# Tuning a nanobody against an acyl carrier protein

The target is the Act minimal polyketide synthase acyl carrier protein from Streptomyces: MAEFGQAELEEIMRQSMGEDEPVDLSAQDTRTFEELGYDSLAVLEVVNRIARTYEVQLPEEELAEVKTPIGLLAFVKERLRAAA

The starting binder is a nanobody (VHH): QVKLEESGGGLVQAGGSLRLSCAASGSTLSSYDIGWFRQAPGKEREFVADIDSSGGNTYYADSVKGRFTIYRDNYKNTVYLQMNSLKPEDTAVYYCNAFDYSKRKNYWGQGTQVTVSS

Modelled complex:
């Protein structure tokens, strides 16, 4: 299984929106998905792609408070550890 | 197979600083996401900080942002957690974790106690 980190999330986000430009997140980026132009459907596509790629369950009710890409990154890393 | 040993815990007054070390043997730390977690009595273990294997990117729990810094020293095969401006709420056993993506496996250290007195 490939690593999951900021670069991998950035690529998944780029692919979800169909854009050619990379998503450039800072390590302490506080911008929300909405502020970055991601609506609820785009966010769902990002989440589903992560879940498939890393074979991890990301239940929607546990994601309710995750509004930022950096928050999602941390949530996924913790779920990967829990599933192990 | 990696083995992790934490050290550097102890008793410190509020406002003080400690540096925790997570020394690895049996494998290089560059192969793993390395994280610090903590568990206070009667509470669930919670995430503190992470440094990824590929880019050296770091992530922190909101409760420690601006006060704690995670970093690695590849020559010593060691990851550190610098803890500044400590509060009584930071009192916990601190655990180092290495996550192996290829095996989908956690490796945990034994933990080191941090106690912050008011």
């Amino acid at each position: 299984m490939a690593e999951f980190g900021q670069a991998e999330l950035e690529e998944i986000m780029r692919q979800s929106m169909g854009e050619d430009e990379p998503v450039d997140l800072s390590a302490q980026d506080t911008r929300t998905f909405e502020e970055l132009g991601y609506d609820s459907l785009a966010v769902l596509e990002v989440v589903n792609r992560i879940a498939r790629t890393y074979e991890v369950q990301l239940p929607e009710e546990e994601l309710a408070e995750v509004k930022t890409p950096i928050g999602l990154l941390a949530f996924v890393k913790e779920r990967l550890r829990a599933a192990a | 197979q990696v083995k992790l040993e934490e050290s550097g815990g102890g008793l410190v007054q509020a406002g003080g600083s400690l540096r925790l070390s997570c020394a690895a043997s049996g494998s290089t730390l560059s192969s793993y996401d390395i994280g610090w977690f903590r568990q206070a009595p009667g509470k669930e273990r919670e995430f503190v900080a992470d440094i990824d294997s590929s880019g050296g990117n770091t992530y922190y729990a909101d409760s420690v942002k601006g006060r704690f810094t995670i970093y690695r020293d590849n020559y010593k095969n060691t990851v550190y957690l610098q803890m500044n401006s400590l509060k009584p709420e930071d009192t916990a056993v601190y655990y180092c974790n290495a996550f192996d993506y290829s095996k989908r496996k956690n490796y945990w250290g034994q933990g080191t106690q941090v106690t912050v007195s008011s």

Residues are numbered sequentially along each chain, without an antibody numbering scheme. All structures and outcomes here are computed from models of the interface, and none is measured.

The site spans the target's N-terminus and its last helix. On that helix, K77 forms salt bridges with binder D33 and D50, while R81 meets binder F37, D50, N97, F99 and N106. Binder Y101 lies against target residues M1 to F4 and L80. Each variant is compared with the working design, the best so far, which is initially the starting nanobody.

## Y101->R

What happens when this CDR3 tyrosine becomes arginine? Predicted binding is greatly reduced. The tyrosine packs against target M1, A2, E3, F4 and L80 and hydrogen-bonds to the F4 backbone, whereas the variant has no reliable pose. A flexible, charged chain is probably a poor substitute for a ring on this partly nonpolar surface.

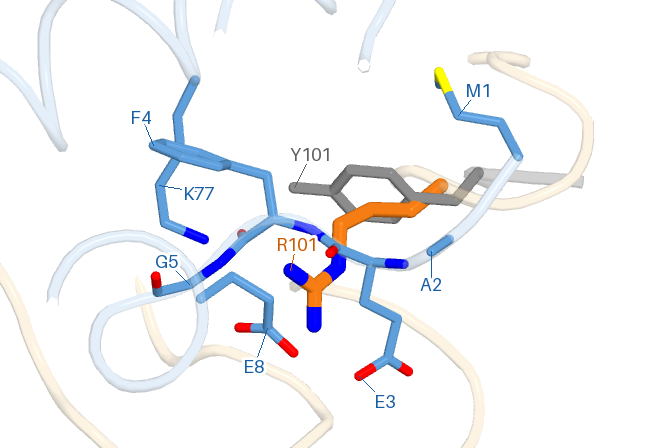
Y101->R laid onto the earlier pose near target E3 and F4, with the old side chain gray, the new one orange and target residues blue. Throughout, dashed lines are the polar contacts of just the one model drawn; a bond that most other predictions lack is treated as absent in the text.

## D50->E + N57->H + F99->I + Y101->M

How does the binder fare with two CDR2 edits and two CDR3 rings turned aliphatic? It underperforms badly in silico and cannot be placed with confidence. F99 and Y101 both rest on target L80, so losing their flat faces may matter, though no edit is isolated.

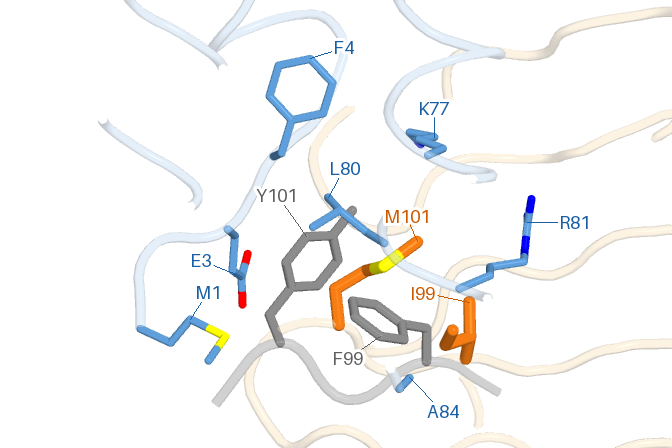
Y101->M and F99->I near target F4, L80 and R81.

## G35->H + D50->E + S53->P + S54->Y

What does added bulk in CDR1 and CDR2 do? It is predicted to diminish binding sharply, and the pose becomes uncertain. Proline lacks the hydroxyl with which S53 can bond to target E3, and histidine may crowd target R81, which G35 only grazes.

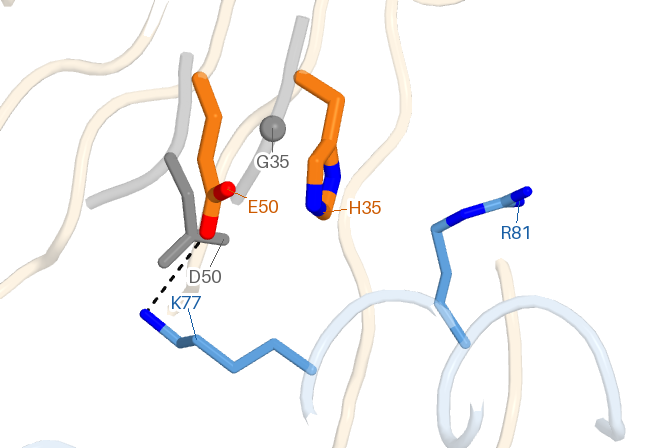
D50->E and G35->H near target K77 and R81.

## S102->R

What about an arginine at this CDR3 position? The predicted effect is negative. Either side chain only brushes target M1, but neighboring Y101 loses its packing on M1 and A2, and R104 loses its bond to the target E55 backbone. The cost seems indirect, through a disturbed loop.

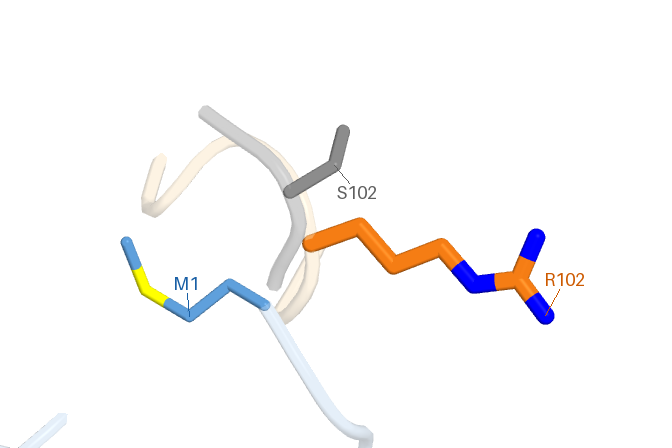
S102->R near target M1.

## D50->Y + Y101->R + R104->K

How do a CDR2 ring and two CDR3 substitutions combine? Predicted binding is much reduced, with no dependable pose. Y101->R is already costly alone, and tyrosine at 50 cannot reproduce the salt bridges to target K77 and R81.

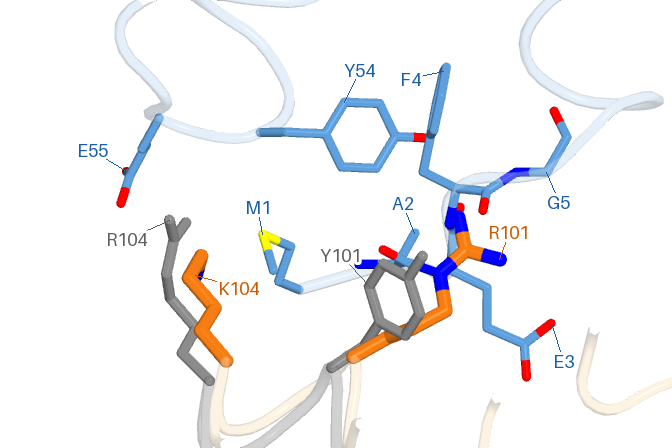
Y101->R and R104->K laid onto the earlier pose near target F4, Y54 and E55.

## D52->Y + S53->R + N97->D

What follows from enlarging two CDR2 residues and making N97 acidic? The predicted effect is strongly negative. N97 hydrogen-bonds to target R81, so an acid looks reasonable there, but without a credible pose its effect cannot be separated from the others.

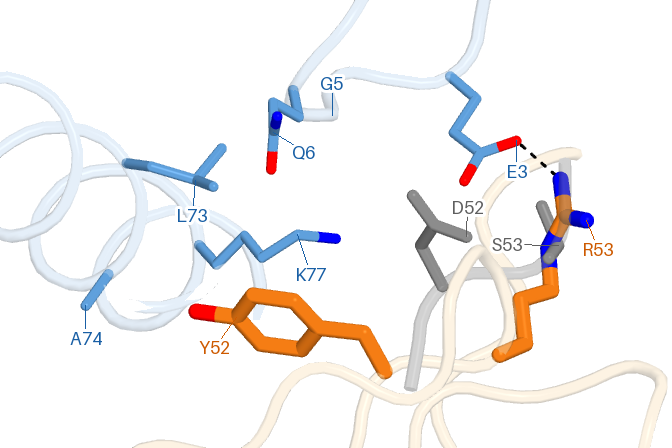
D52->Y and S53->R near target E3, Q6 and K77.

## G35->F + N57->R + T58->V + Y59->E

How does a CDR1 ring fare alongside a rewritten stretch of CDR2? The variant underperforms in silico, and its placement is unresolved. All four original residues touch the target only lightly, so their contacts do not explain the loss.

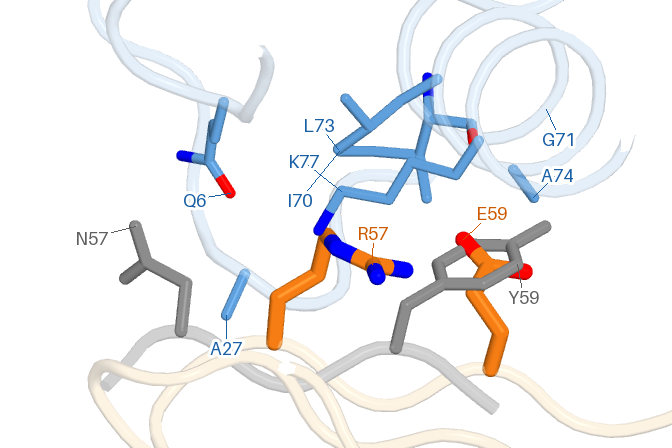
Y59->E and N57->R near target Q6, I70 and L73.

## D33->W + Y101->W + K105->L + N106->W

What do three tryptophans and a leucine bring to CDR1 and CDR3? Predicted binding is reduced, and no trustworthy pose emerges. Position 101 stays aromatic, but W33 cannot keep the salt bridge with target K77, and the large rings may not fit.

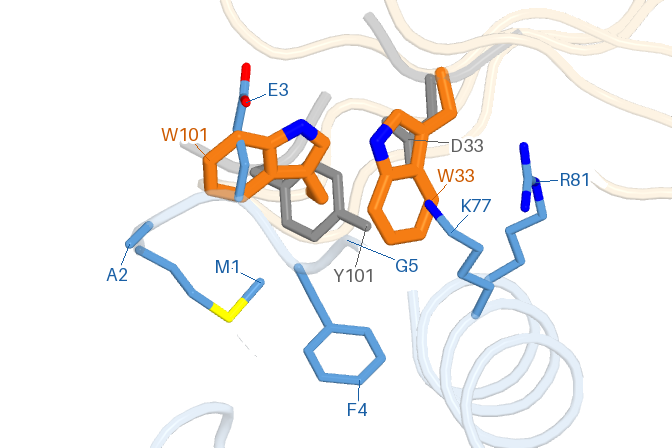
Y101->W and D33->W laid onto the earlier pose near target F4, K77 and R81.

## I34->R + S53->R + Y59->F + R104->L

What comes of edits across all three CDRs? They are predicted to diminish binding. The pose shifts: R53 pairs with target E3 and E8, F59 packs on I70 and A74, and L104 trades backbone bonds to Y54 and E55 for packing on L80 and A84. However, binder D50 lets go of K77 and F37 leaves R81, losses that may outweigh the gains.

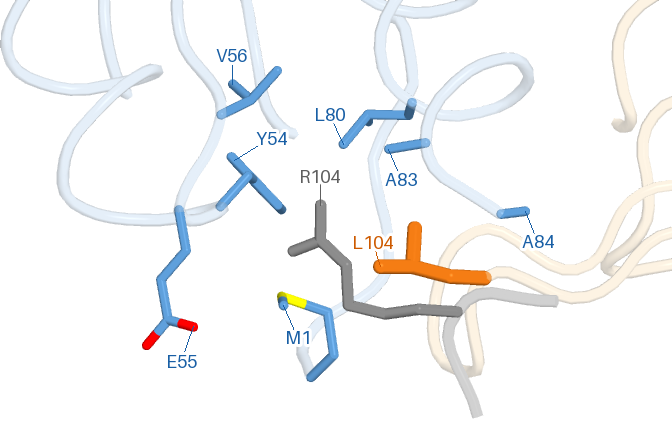
R104->L near target Y54, E55, L80 and A84.

## D52->G + Y59->Q + Y101->A

What if these CDR2 and CDR3 side chains all shrink? The predicted effect is heavily negative, leaving the pose undetermined. D52 and Y59 make only glancing contacts, so the likeliest cause is that alanine cannot cover the target surface beneath Y101.

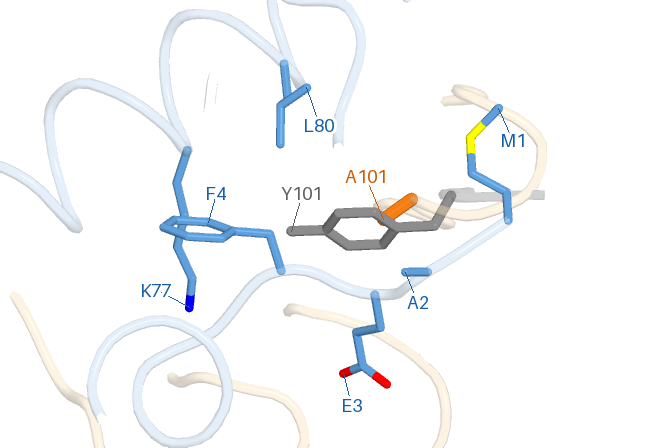
Y101->A near target E3, F4 and L80.

## N106->Q

Does one extra methylene in CDR3 matter? Predicted binding is reduced. Glutamine keeps both the packing on target R81 and the bond to its backbone, and binder F99 even gains A84. The contacts offer no explanation for this result.

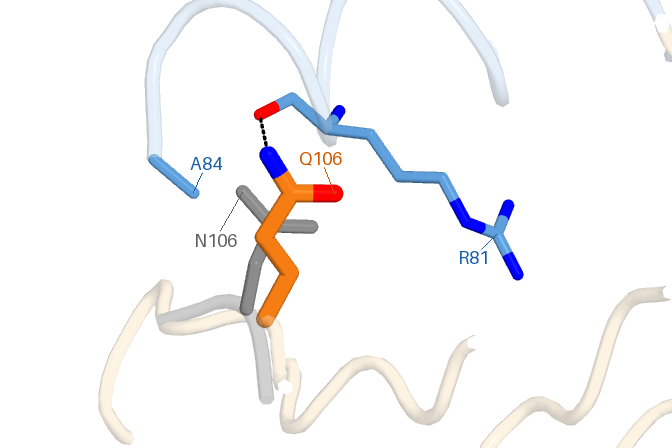
N106->Q near target R81 and A84.

## D52->E

Does one extra methylene in CDR2 matter? Predicted binding is improved, and this variant becomes the working design. D52 only skims target K77, while E52 packs on G5 and hydrogen-bonds to the Q6 backbone. Binder Y101 also gains a bond to K77. The added reach apparently outweighs sitting near the like charge of target E3.

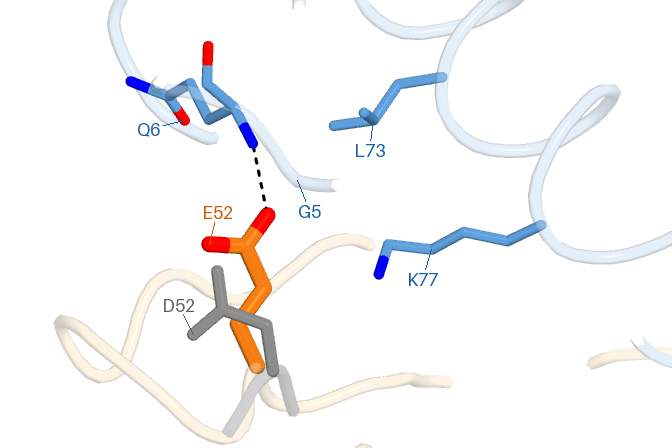
D52->E near target G5, Q6 and K77.

## Y59->W + N97->E + Y101->M + N106->I

What do a larger CDR2 ring and three CDR3 edits do? The variant underperforms severely in silico, with no convincing pose. It alters two binder residues that hydrogen-bond to target R81 and removes the Y101 ring, so several losses may add up.

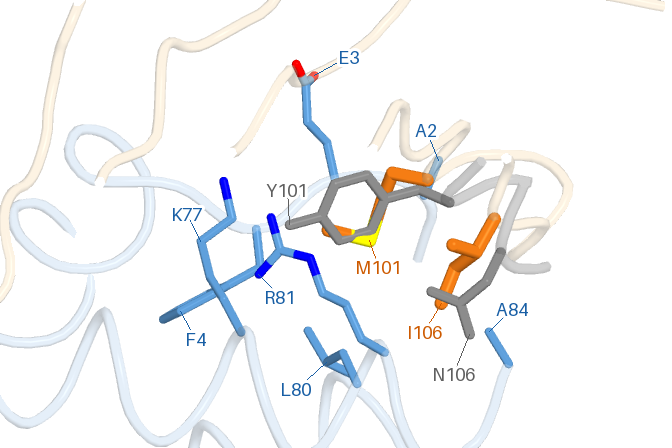
Y101->M and N106->I near target F4, L80 and R81.

## G35->S + Y59->N + S102->E + K105->R

How do polar substitutions across the three CDRs perform? Their predicted effect is negative. S35 gains a hydrogen bond to target R81, but D50 loses its salt bridge there. The short N59 keeps target L73 while losing K77, and Y101 also drops its bond to K77. Weaker engagement of the two basic residues may be responsible.

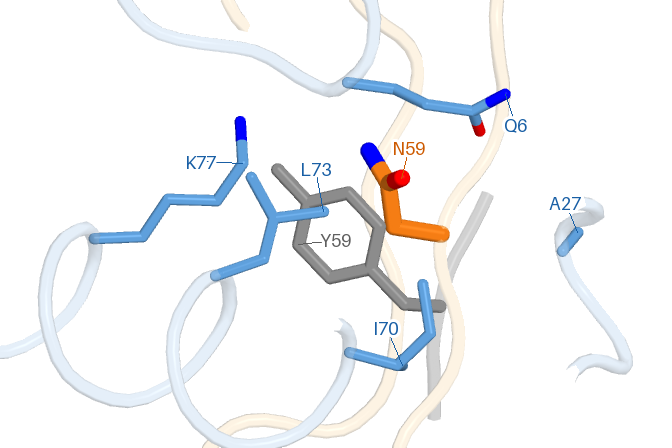
Y59->N near target L73 and K77.

## N57->L + T58->M + Y59->W

What happens when this CDR2 stretch turns more hydrophobic? The edits are predicted to diminish binding. L57 adds packing on target A27, and W59 moves from L73 to A74 while still touching K77. Yet the D50 salt bridge to K77 and the S53 bond to E3 disappear, suggesting that the new packing displaces useful polar contacts.

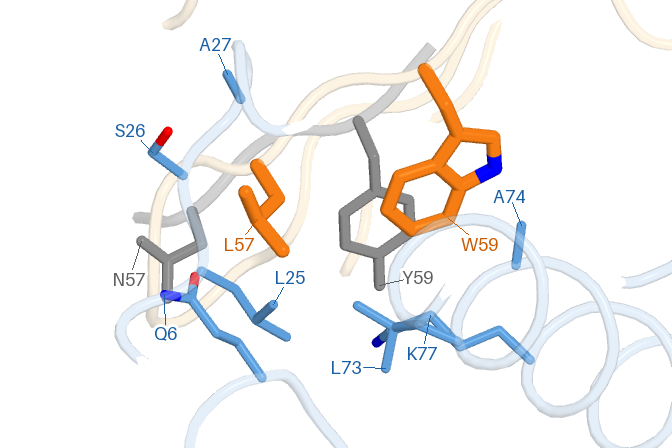
Y59->W and N57->L near target A27, A74 and K77.

## D50->E

What does lengthening this CDR2 acid do on its own? Predicted binding is essentially unchanged, and the working design keeps D50. Both acids bridge target K77 and R81. Glutamate adds packing on K77 while binder Y59 and Y101 lose contacts there, plausibly an even trade.

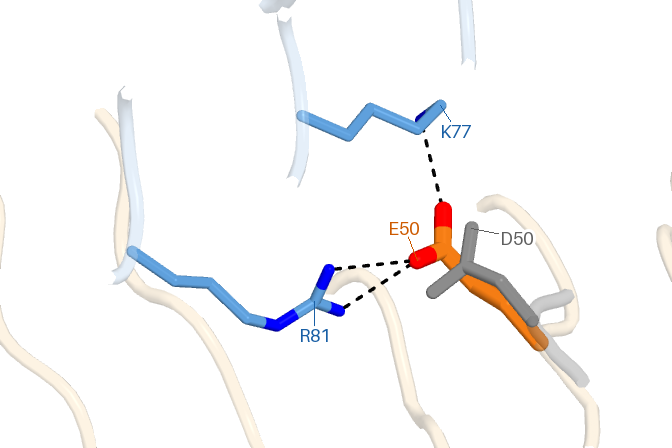
D50->E near target K77 and R81.

## S31->I + D33->E + Y59->I

How do two isoleucines and a longer acid fare in CDR1 and CDR2? The variant outperforms the working design in silico and replaces it. E33 bridges both target K77 and R81, where D33 reaches only K77. I59 adds A74 to its packing on L73 and K77, while position 31 makes no lasting contact. Either the longer acid or the new packing could explain the gain.

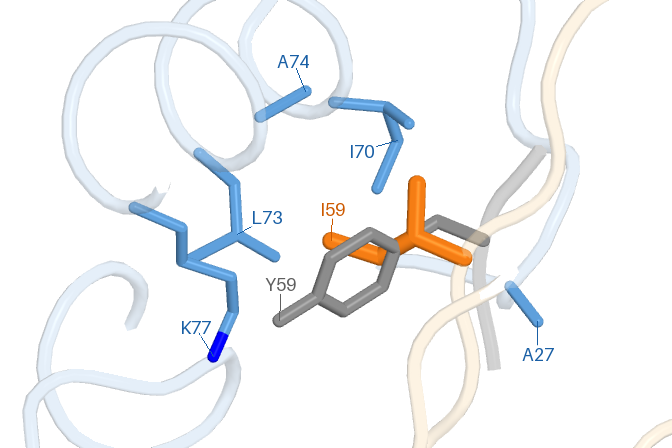
Y59->I near target L73, A74 and K77.

## E33->I + I34->L + E52->D + F99->G

What happens when both glutamates change, along with I34 and the CDR3 phenylalanine? Predicted binding is drastically reduced, and the complex cannot be modelled reliably. Isoleucine cannot form E33's salt bridges, D52 undoes an earlier gain, and glycine leaves no side chain to pack on target L80 and R81. Any of these could contribute.

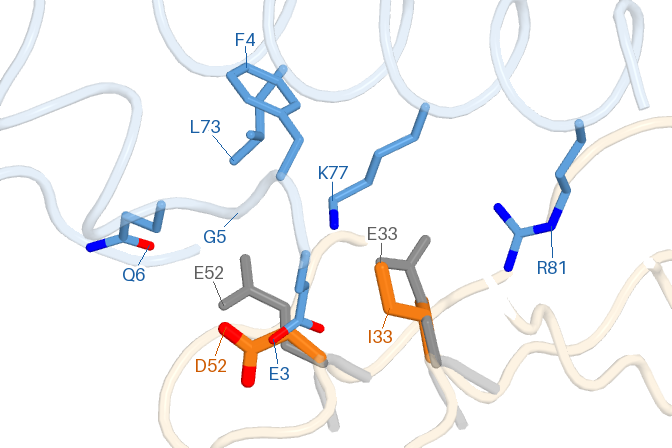
E33->I and E52->D laid onto the earlier pose near target E3, K77 and R81.

## I34->T + G56->D + I59->Q + K103->A

What comes of replacing two isoleucines with polar residues and making the binder more negative? The edits are predicted to boost binding, and all are carried forward. Q59 packs on target G5, Q6 and L73 and hydrogen-bonds to K77. Framework R45 gains a salt bridge to target E78, and F37 and F47 add packing, although E52 loses G5 and Q6.

Since T34, D56 and A103 make no persistent contact, Q59 is a plausible contributor, but it is not tested alone. Its earlier appearance alongside Y101->A shows how a group's outcome can obscure one member's effect.

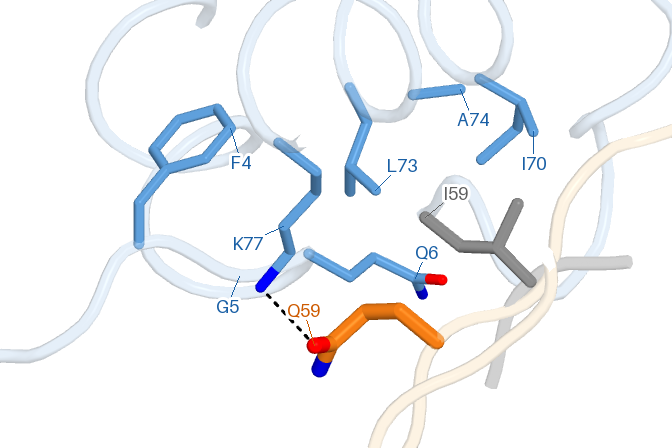
I59->Q near target G5, Q6, L73 and K77.

## The resulting design

The best design overall is this last variant: QVKLEESGGGLVQAGGSLRLSCAASGSTLSIYETGWFRQAPGKEREFVADIESSGDNTQYADSVKGRFTIYRDNYKNTVYLQMNSLKPEDTAVYYCNAFDYSARKNYWGQGTQVTVSS

It differs from the start by S31->I + D33->E + I34->T + D52->E + G56->D + Y59->Q + K103->A. Its predicted binding is greatly improved, and its interface is modelled with confidence.

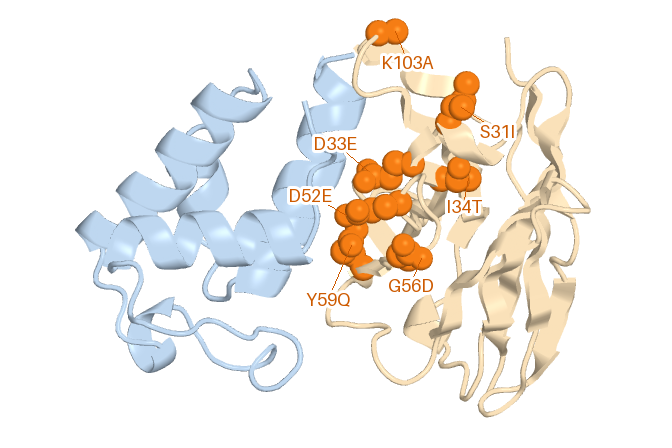
The final complex, with the target pale blue, the binder pale orange and side chains that differ from the start as orange spheres.

## What the target wants

The predictions favor a binder that surrounds target K77 and R81 with acids, amides and rings. Glutamate at binder position 33 reaches both, while position 50 accepts either acid. N97 and N106 hydrogen-bond to R81, and framework F37, F47 and W108 pack along the same helix, with R45 pairing with target E78.

Toward the target's N-terminus, the models favor tyrosine at binder position 101, against F4 and L80, with F99 beside it. Every variant replacing Y101 underperforms, although only arginine is tested alone. Glutamate is preferred to aspartate at 52, and S53 bonds to target E3. Position 59 accommodates isoleucine or glutamine against target L73 and K77, while R104 holds the backbone of target Y54 and E55.

The predictions argue against removing the CDR3 rings, placing arginine at 102, lengthening N106 to glutamine, or adding bulky side chains in groups. Above all, they disfavor gaining peripheral contacts at the expense of the salt bridges to target K77 and R81.